The target was the PTS fructose transporter subunit IIB from Bacillota, or possibly one domain of it.

Target sequence: MKLVVVTACLAGVAHSKMVAAALKKEAEARGHECFTEMQGGYNMTDRLSKDVCQAADVVIFAHAIAVANADRFNGKPIIKVPIDKAIRNIPALMDKAEEVYAQQQK

Starting nanobody sequence, numbered sequentially along the chain: QVQLVESGGGLVQAGGSLRLSCAASGFTFDDYRTAWFRRAPGKEREFVAAIIGSRGATFYTDSVKGRFTISRDHAKNTVSLQMNSLRPEDTAVYYCATRKLYESEYYWGQGTRVTVSA

The two are predicted to dock like this:
Amino acid sequence: MKLVVVTACLAGVAHSKMVAAALKKEAEARGHECFTEMQGGYNMTDRLSKDVCQAADVVIFAHAIAVANADRFNGKPIIKVPIDKAIRNIPALMDKAEEVYAQQQK
Amino acid sequence: QVQLVESGGGLVQAGGSLRLSCAASGFTFDDYRTAWFRRAPGKEREFVAAIIGSRGATFYTDSVKGRFTISRDHAKNTVSLQMNSLRPEDTAVYYCATRKLYESEYYWGQGTRVTVSA
Repeated sequence: MKLVVVTACLAGVAHSKMVAAALKKEAEARGHECFTEMQGGYNMTDRLSKDVCQAADVVIFAHAIAVANADRFNGKPIIKVPIDKAIRNIPALMDKAEEVYAQQQK
Repeated sequence: QVQLVESGGGLVQAGGSLRLSCAASGFTFDDYRTAWFRRAPGKEREFVAAIIGSRGATFYTDSVKGRFTISRDHAKNTVSLQMNSLRPEDTAVYYCATRKLYESEYYWGQGTRVTVSA
């Protein structure tokens, strides 16, 4: 599946980078494509294009603040999780993403 | 409790096929992520294929996609891996593994050896 992960947290919090990297590693270890975007800190990355966002099968928001430009994900199944919970629950969060994907495929 | 026993490994020429089987007991497939992993000599164990939950969604690593098919049979309590168009790079010990959804621990079988000769 194609997965998009957006992390959004306050400036200077290393959790955003750790969570994005850990989710990407877990997704790729399970055979998924994974694109990441970090918002709201000095680890911030450029925003993913609307084409990438609209090609996603499942979206994860791992956040402590509101995700900017969330309209790029309109019509996509979005899993929202507090960033502090995401870092402690990487395998379970990926299990949920896979189940959400399966529900979309019927 | 949970038990997994692999079979079906062997020696095969490149381009050939093998079917691995995993006899499972002590759990219900519907609540579990059941997968095949492999370990090539001198390498870390890697994911191959999975079949998941009540819907039976399947996922594959890129290098086996289109060549390998994971399936399960609830009546026989087995998970199978049909391996077609085998390559020397597929040479490994293949492990059946299962993990209850939303838990962290995998249960592992003992493994079955697959050797693909040029």

All structures and effects on binding described here were computed predictions, presumably reasonable guesses but never measurements.

The first variant carried L101R, in the binder's CDR3. Against the incumbent, the best design so far and here the starting one, it was predicted to be a far poorer binder. Leu101 had rested against the target's Asp95, whereas the arginine variant could not be placed on the target with confidence. A positive charge beside an aspartate can look attractive, but the result suggested that the leucine's shape mattered more.

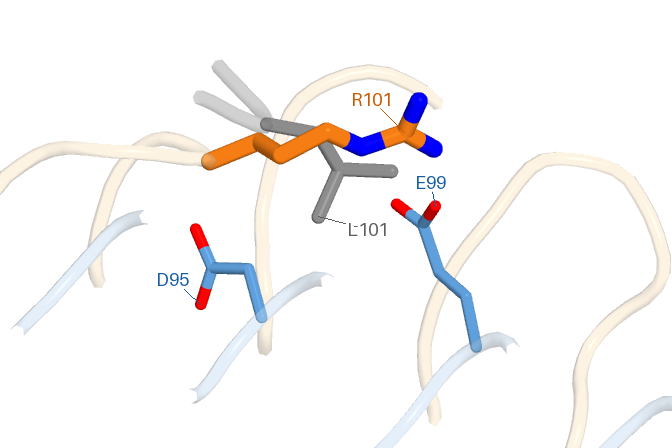
L101R beside target Asp95 and Glu99, with the old side chain in gray, the new one in orange and the target's residues in blue. Only one of the repeated predictions is pictured each time, with dashes for its possible hydrogen bonds; the text counts only contacts that most of the models share.

F59H, in CDR2, appeared in the prediction to impair binding severely. The binder's Phe59 had lain against His32, Glu98 and Tyr101 of the target, spanning a loop and a helix. With histidine, no reliable arrangement of the complex emerged. Its smaller, more polar ring probably could not cover that surface as well.

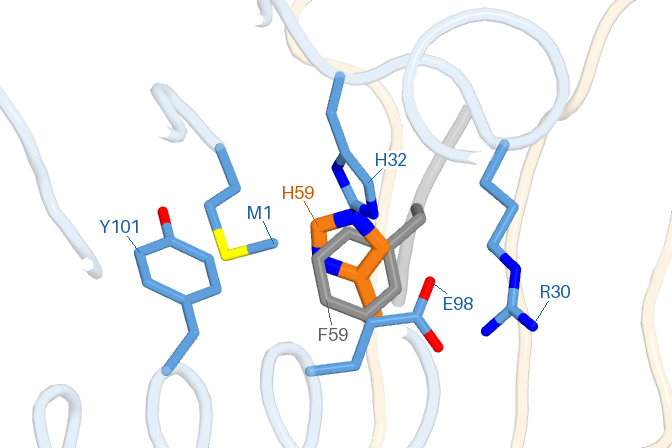
F59H among target Met1, Arg30, His32, Glu98 and Tyr101.

For the Y102S variant, in CDR3, the computed affinity declined steeply. The binder's Tyr102 had packed along target Ala92, Asp95, Lys96 and Glu99, making a backbone hydrogen bond to Asp95 and a further hydrogen bond to Glu99. Serine kept a hydroxyl but gave up the ring and its reach, which likely explained why the binding mode became uncertain.

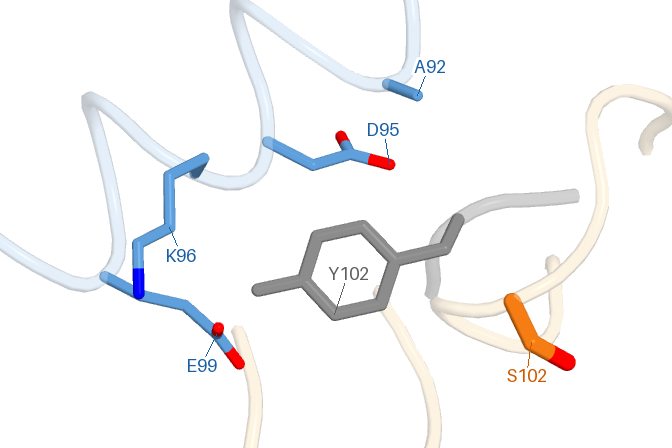
Y102S laid onto the incumbent's pose, with target Ala92, Asp95, Lys96 and Glu99.

Variant L101P, modelled against the target, showed a large loss in affinity. The contact between the binder's Leu101 and target Asp95 gave way to a complex with no dependable geometry. Proline is nonpolar too, but it is short and restricts the backbone, so it may have both removed packing and distorted CDR3.

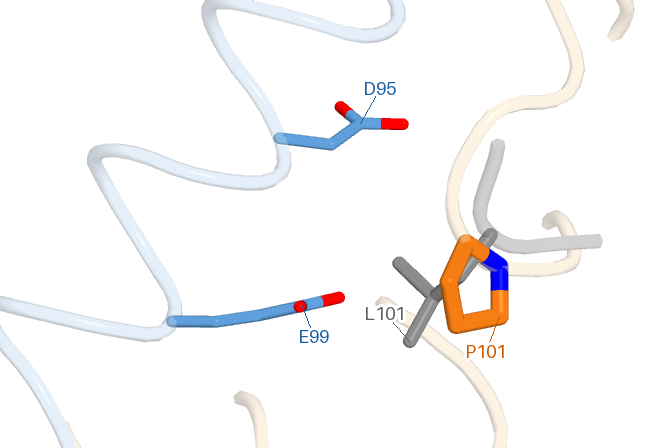
L101P with target Asp95 and Glu99.

Against the incumbent, F59Y was predicted to leave the nanobody a much poorer binder. The mutation added only a hydroxyl to the ring that had met target His32, Glu98 and Tyr101, yet the variant found no convincing fit. Perhaps the ring's tip had no spare room, or the hydroxyl would have been buried without a partner. Together with the histidine result, this pointed to a preference for a plain, nonpolar ring.

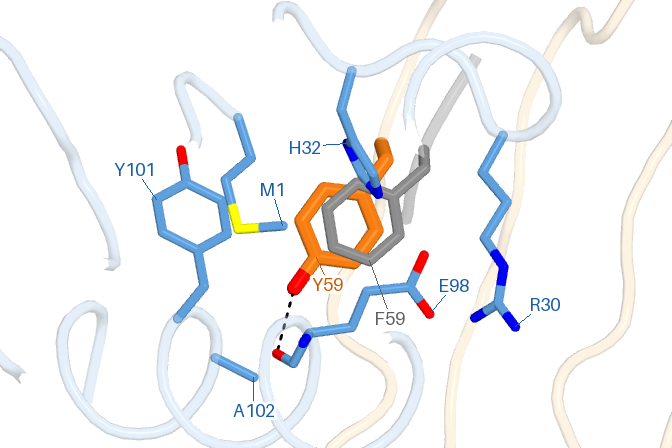
F59Y surrounded by target Met1, Arg30, His32, Glu98, Tyr101 and Ala102.

Y102R appeared to weaken predicted binding greatly. Arginine might in principle have paired with target Asp95 or Glu99, the tyrosine's hydrogen-bond partners, but no trustworthy complex formed. A flexible chain was presumably a poor substitute for a flat ring lying along a helix, and the target's Lys96 may have repelled it.

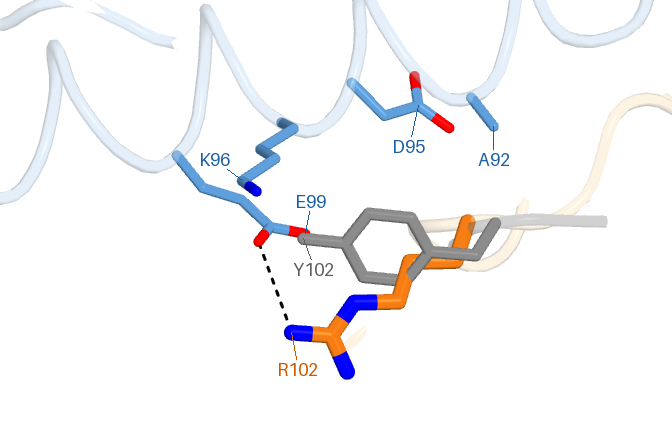
Y102R near target Ala92, Asp95, Lys96 and Glu99.

For the R33T variant, in CDR1, the expected affinity fell sharply. The binder's Arg33 had formed a salt bridge with target Glu98 while leaning on target Arg30, despite their like charges. Threonine removed that possible repulsion, but it was too short and neutral to replace the bridge, and the nanobody lost its defined position. The arginine's favorable contacts apparently outweighed the cost of its positive neighbor.

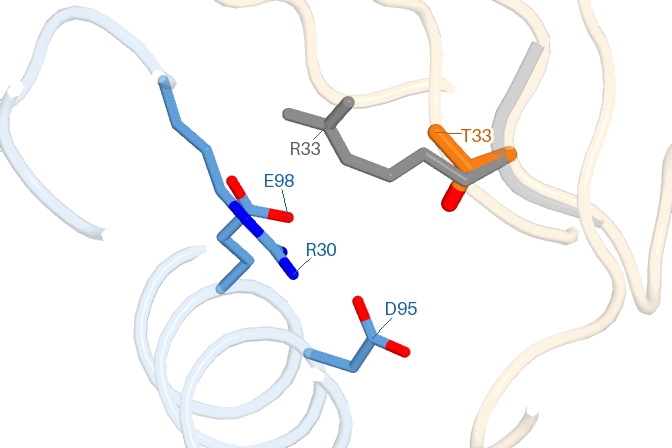
R33T superimposed on the incumbent's pose, with target Arg30, Asp95 and Glu98.

Variant I52Y, in CDR2, gave a large computed loss in affinity. The binder's Ile52 had sat against target Glu98, and with tyrosine the complex could no longer be modelled confidently. The likeliest reading was crowding, with a bulky ring taking more space than was available beside the target helix.

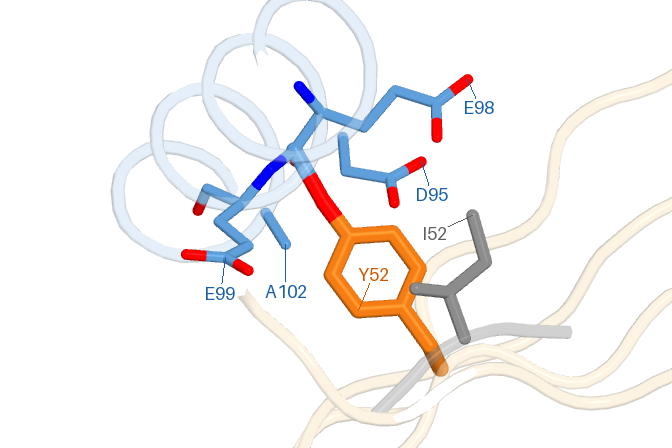
I52Y beside target Asp95, Glu98, Glu99 and Ala102.

Compared with the incumbent, I52L was predicted to leave binding essentially unchanged. Leucine preserved the contact with target Glu98 and also reached Glu99. It has the same volume as isoleucine with different branching, which probably explained why it was tolerated. The added contact brought no evident benefit, and the starting design remained the incumbent.

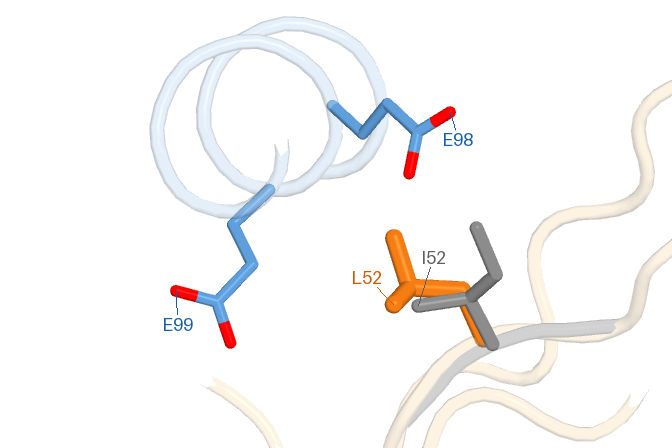
I52L with target Glu98 and Glu99.

Y102L appeared to impair modelled binding heavily. Where the binder's tyrosine had lain along the target helix from Ala92 to Glu99, leucine yielded no settled interface. It offered a sizeable nonpolar side chain but neither a ring nor a hydroxyl, so hydrophobicity alone seemed insufficient here.

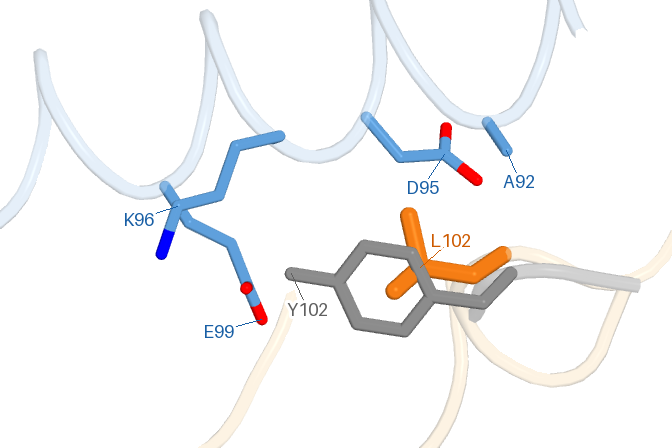
Y102L laid onto the incumbent's pose, beside target Ala92, Asp95, Lys96 and Glu99.

For the L101H variant, predicted affinity dropped a long way. Histidine can hydrogen-bond to a carboxylate, but putting it in place of the leucine that touched target Asp95 left the nanobody's placement in doubt. Arginine, proline and histidine had now all fared badly here, suggesting that the binder's Leu101 did more than its modest contact revealed, perhaps by supporting the shape of CDR3.

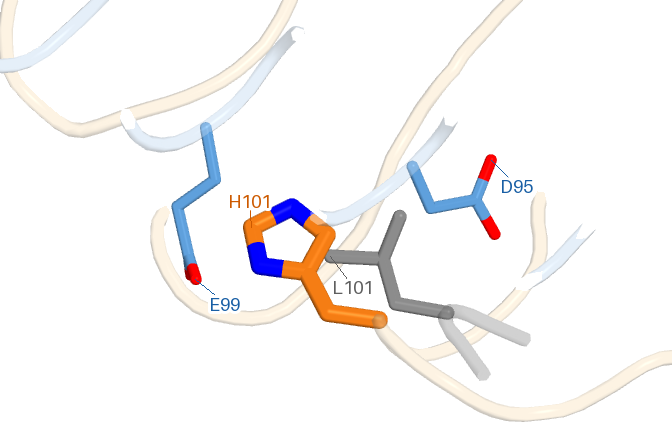
L101H near target Asp95 and Glu99.

Variant A57V, in CDR2, showed a gain in computed affinity for the target. The binder's Ala57 had touched only target Ala102, and valine held that contact while extending to target Tyr101. Its extra methyl groups plausibly filled a small nonpolar gap beside the aromatic ring. A57V was carried forward in the new incumbent.

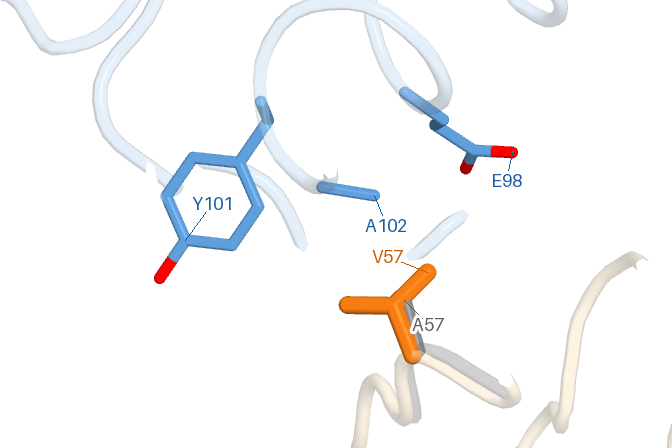
A57V with target Glu98, Tyr101 and Ala102.

Against this incumbent, Y102D was predicted to make a far poorer binder. The binder's Tyr102 had still rested on target Ala92, Asp95 and Lys96, with its hydrogen bonds to Asp95 and Glu99 intact. The aspartate variant had no credible docking. Besides losing the ring, it would have brought a negative charge toward acidic residues, a probable further penalty.

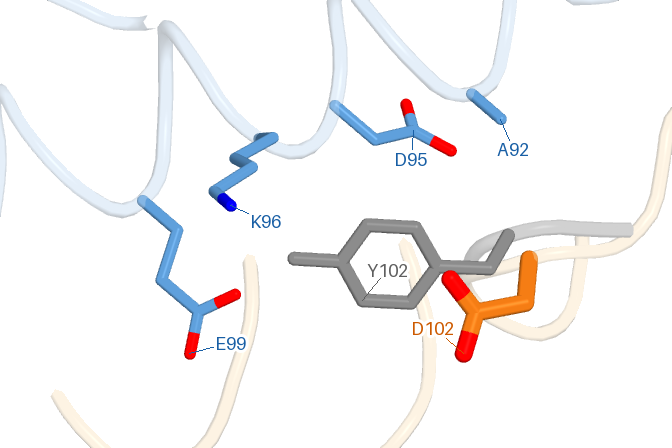
Y102D superimposed on the incumbent's pose, with target Ala92, Asp95, Lys96 and Glu99.

E103Q, in CDR3, appeared to have little or no effect on predicted binding. The binder's Glu103 had made no lasting contact with the target, and glutamine only grazed target Asp95. Removing a negative charge near an acidic surface can help, but this position was presumably too peripheral to matter. The mutation was not kept.

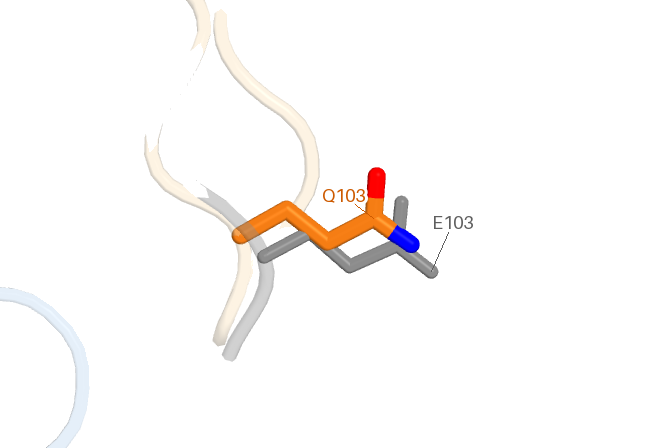
E103Q, with no target residue close enough to be drawn.

For the R99K variant, also in CDR3, the modelled affinity improved greatly. Like the arginine before it, the binder's Lys99 formed a salt bridge with target Asp95 and lay near the like charge of target Arg30, so the contacts did not explain the gain. One possibility was that lysine's compact amino group fitted beside Arg30 more easily than a broad guanidinium. R99K joined A57V in the incumbent.

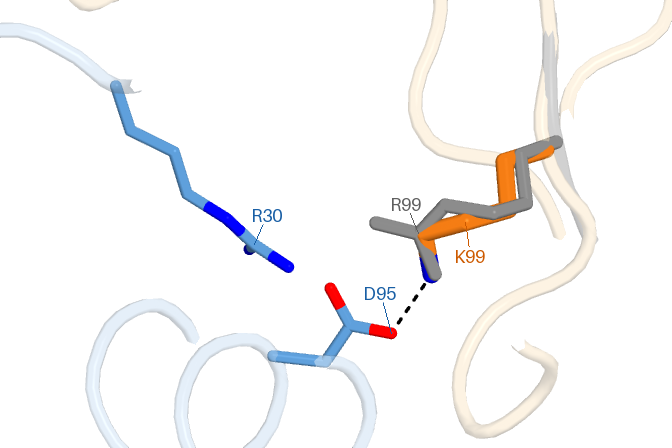
R99K with target Arg30 and Asp95.

Variant I52V, modelled against the target, showed a gain in affinity. The binder's Ile52 had pressed against target Glu98, whereas valine, a carbon smaller, only brushed it. With leucine neutral and tyrosine strongly disfavored, albeit in an earlier background, the series suggested that less bulk here let neighboring residues settle more comfortably. I52V was carried forward.

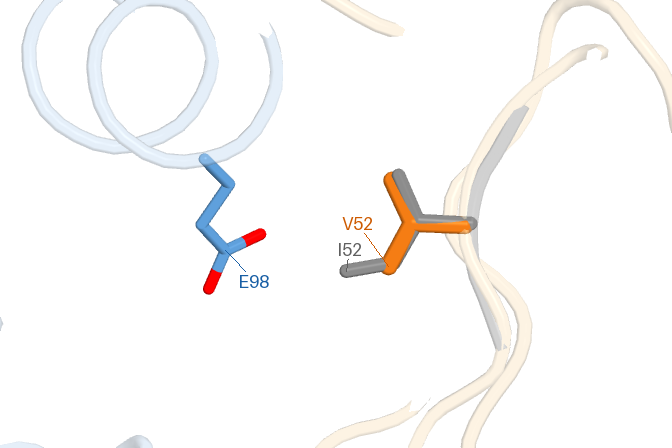
I52V beside target Glu98.

Against the incumbent, R33Q was predicted to leave a much weaker binder. The binder's Arg33 had retained its contact with target Arg30 and its salt bridge to Glu98, and with glutamine no well-defined complex remained. Glutamine is longer than threonine but equally uncharged, which strengthened the inference that this position needed a positive charge able to reach Glu98. The incumbent stood.

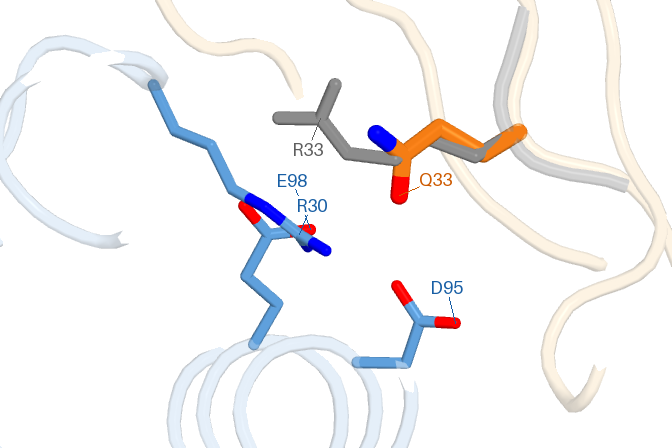
R33Q laid onto the incumbent's pose, with target Arg30, Asp95 and Glu98.

The best design overall combined I52V, A57V and R99K. It was predicted to bind far better than the starting nanobody, and its interface was modelled with confidence.

Final sequence: QVQLVESGGGLVQAGGSLRLSCAASGFTFDDYRTAWFRRAPGKEREFVAAIVGSRGVTFYTDSVKGRFTISRDHAKNTVSLQMNSLRPEDTAVYYCATKKLYESEYYWGQGTRVTVSA

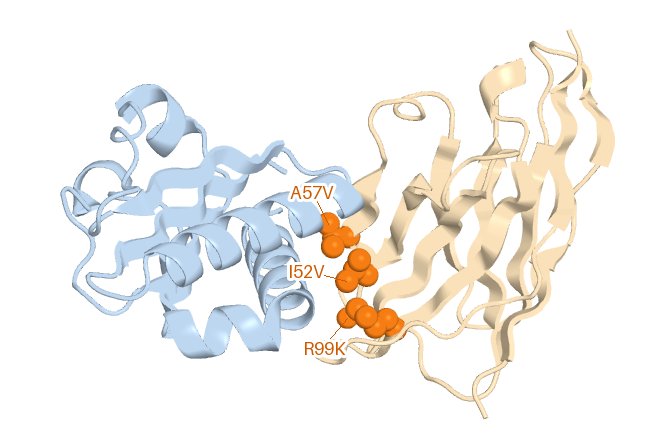
The whole final complex, with the target in pale blue, the binder in pale orange and the side chains that differ from the start as orange spheres.

The predictions favored a binder that met the target's acidic helix with well-placed positive charges: Arg33 paired with target Glu98, and lysine rather than arginine at binder position 99 paired with target Asp95. Both were tolerated near the target's Arg30. In the final complex the binder's Arg55 also bridged to target Glu99, and its framework Phe47 lay against target Arg30 and Gly31, although neither binder position was varied.

Around those charges, the predictions favored closely fitted packing. This meant phenylalanine at binder position 59 against target His32, Glu98 and Tyr101, leucine at 101 against target Asp95, and tyrosine at 102 along target Ala92, Asp95 and Lys96. That tyrosine kept its backbone hydrogen bond to Asp95 in the final design but no longer bonded to Glu99, hinting that its ring mattered more than that bond. Small, branched valine was preferred at binder positions 52 and 57. The changes to avoid, on these predictions, were a neutral residue at binder position 33, a bulky ring at 52, a more polar ring at 59, and any of the replacements tried at 101 and 102, even those whose charge seemed to complement the target.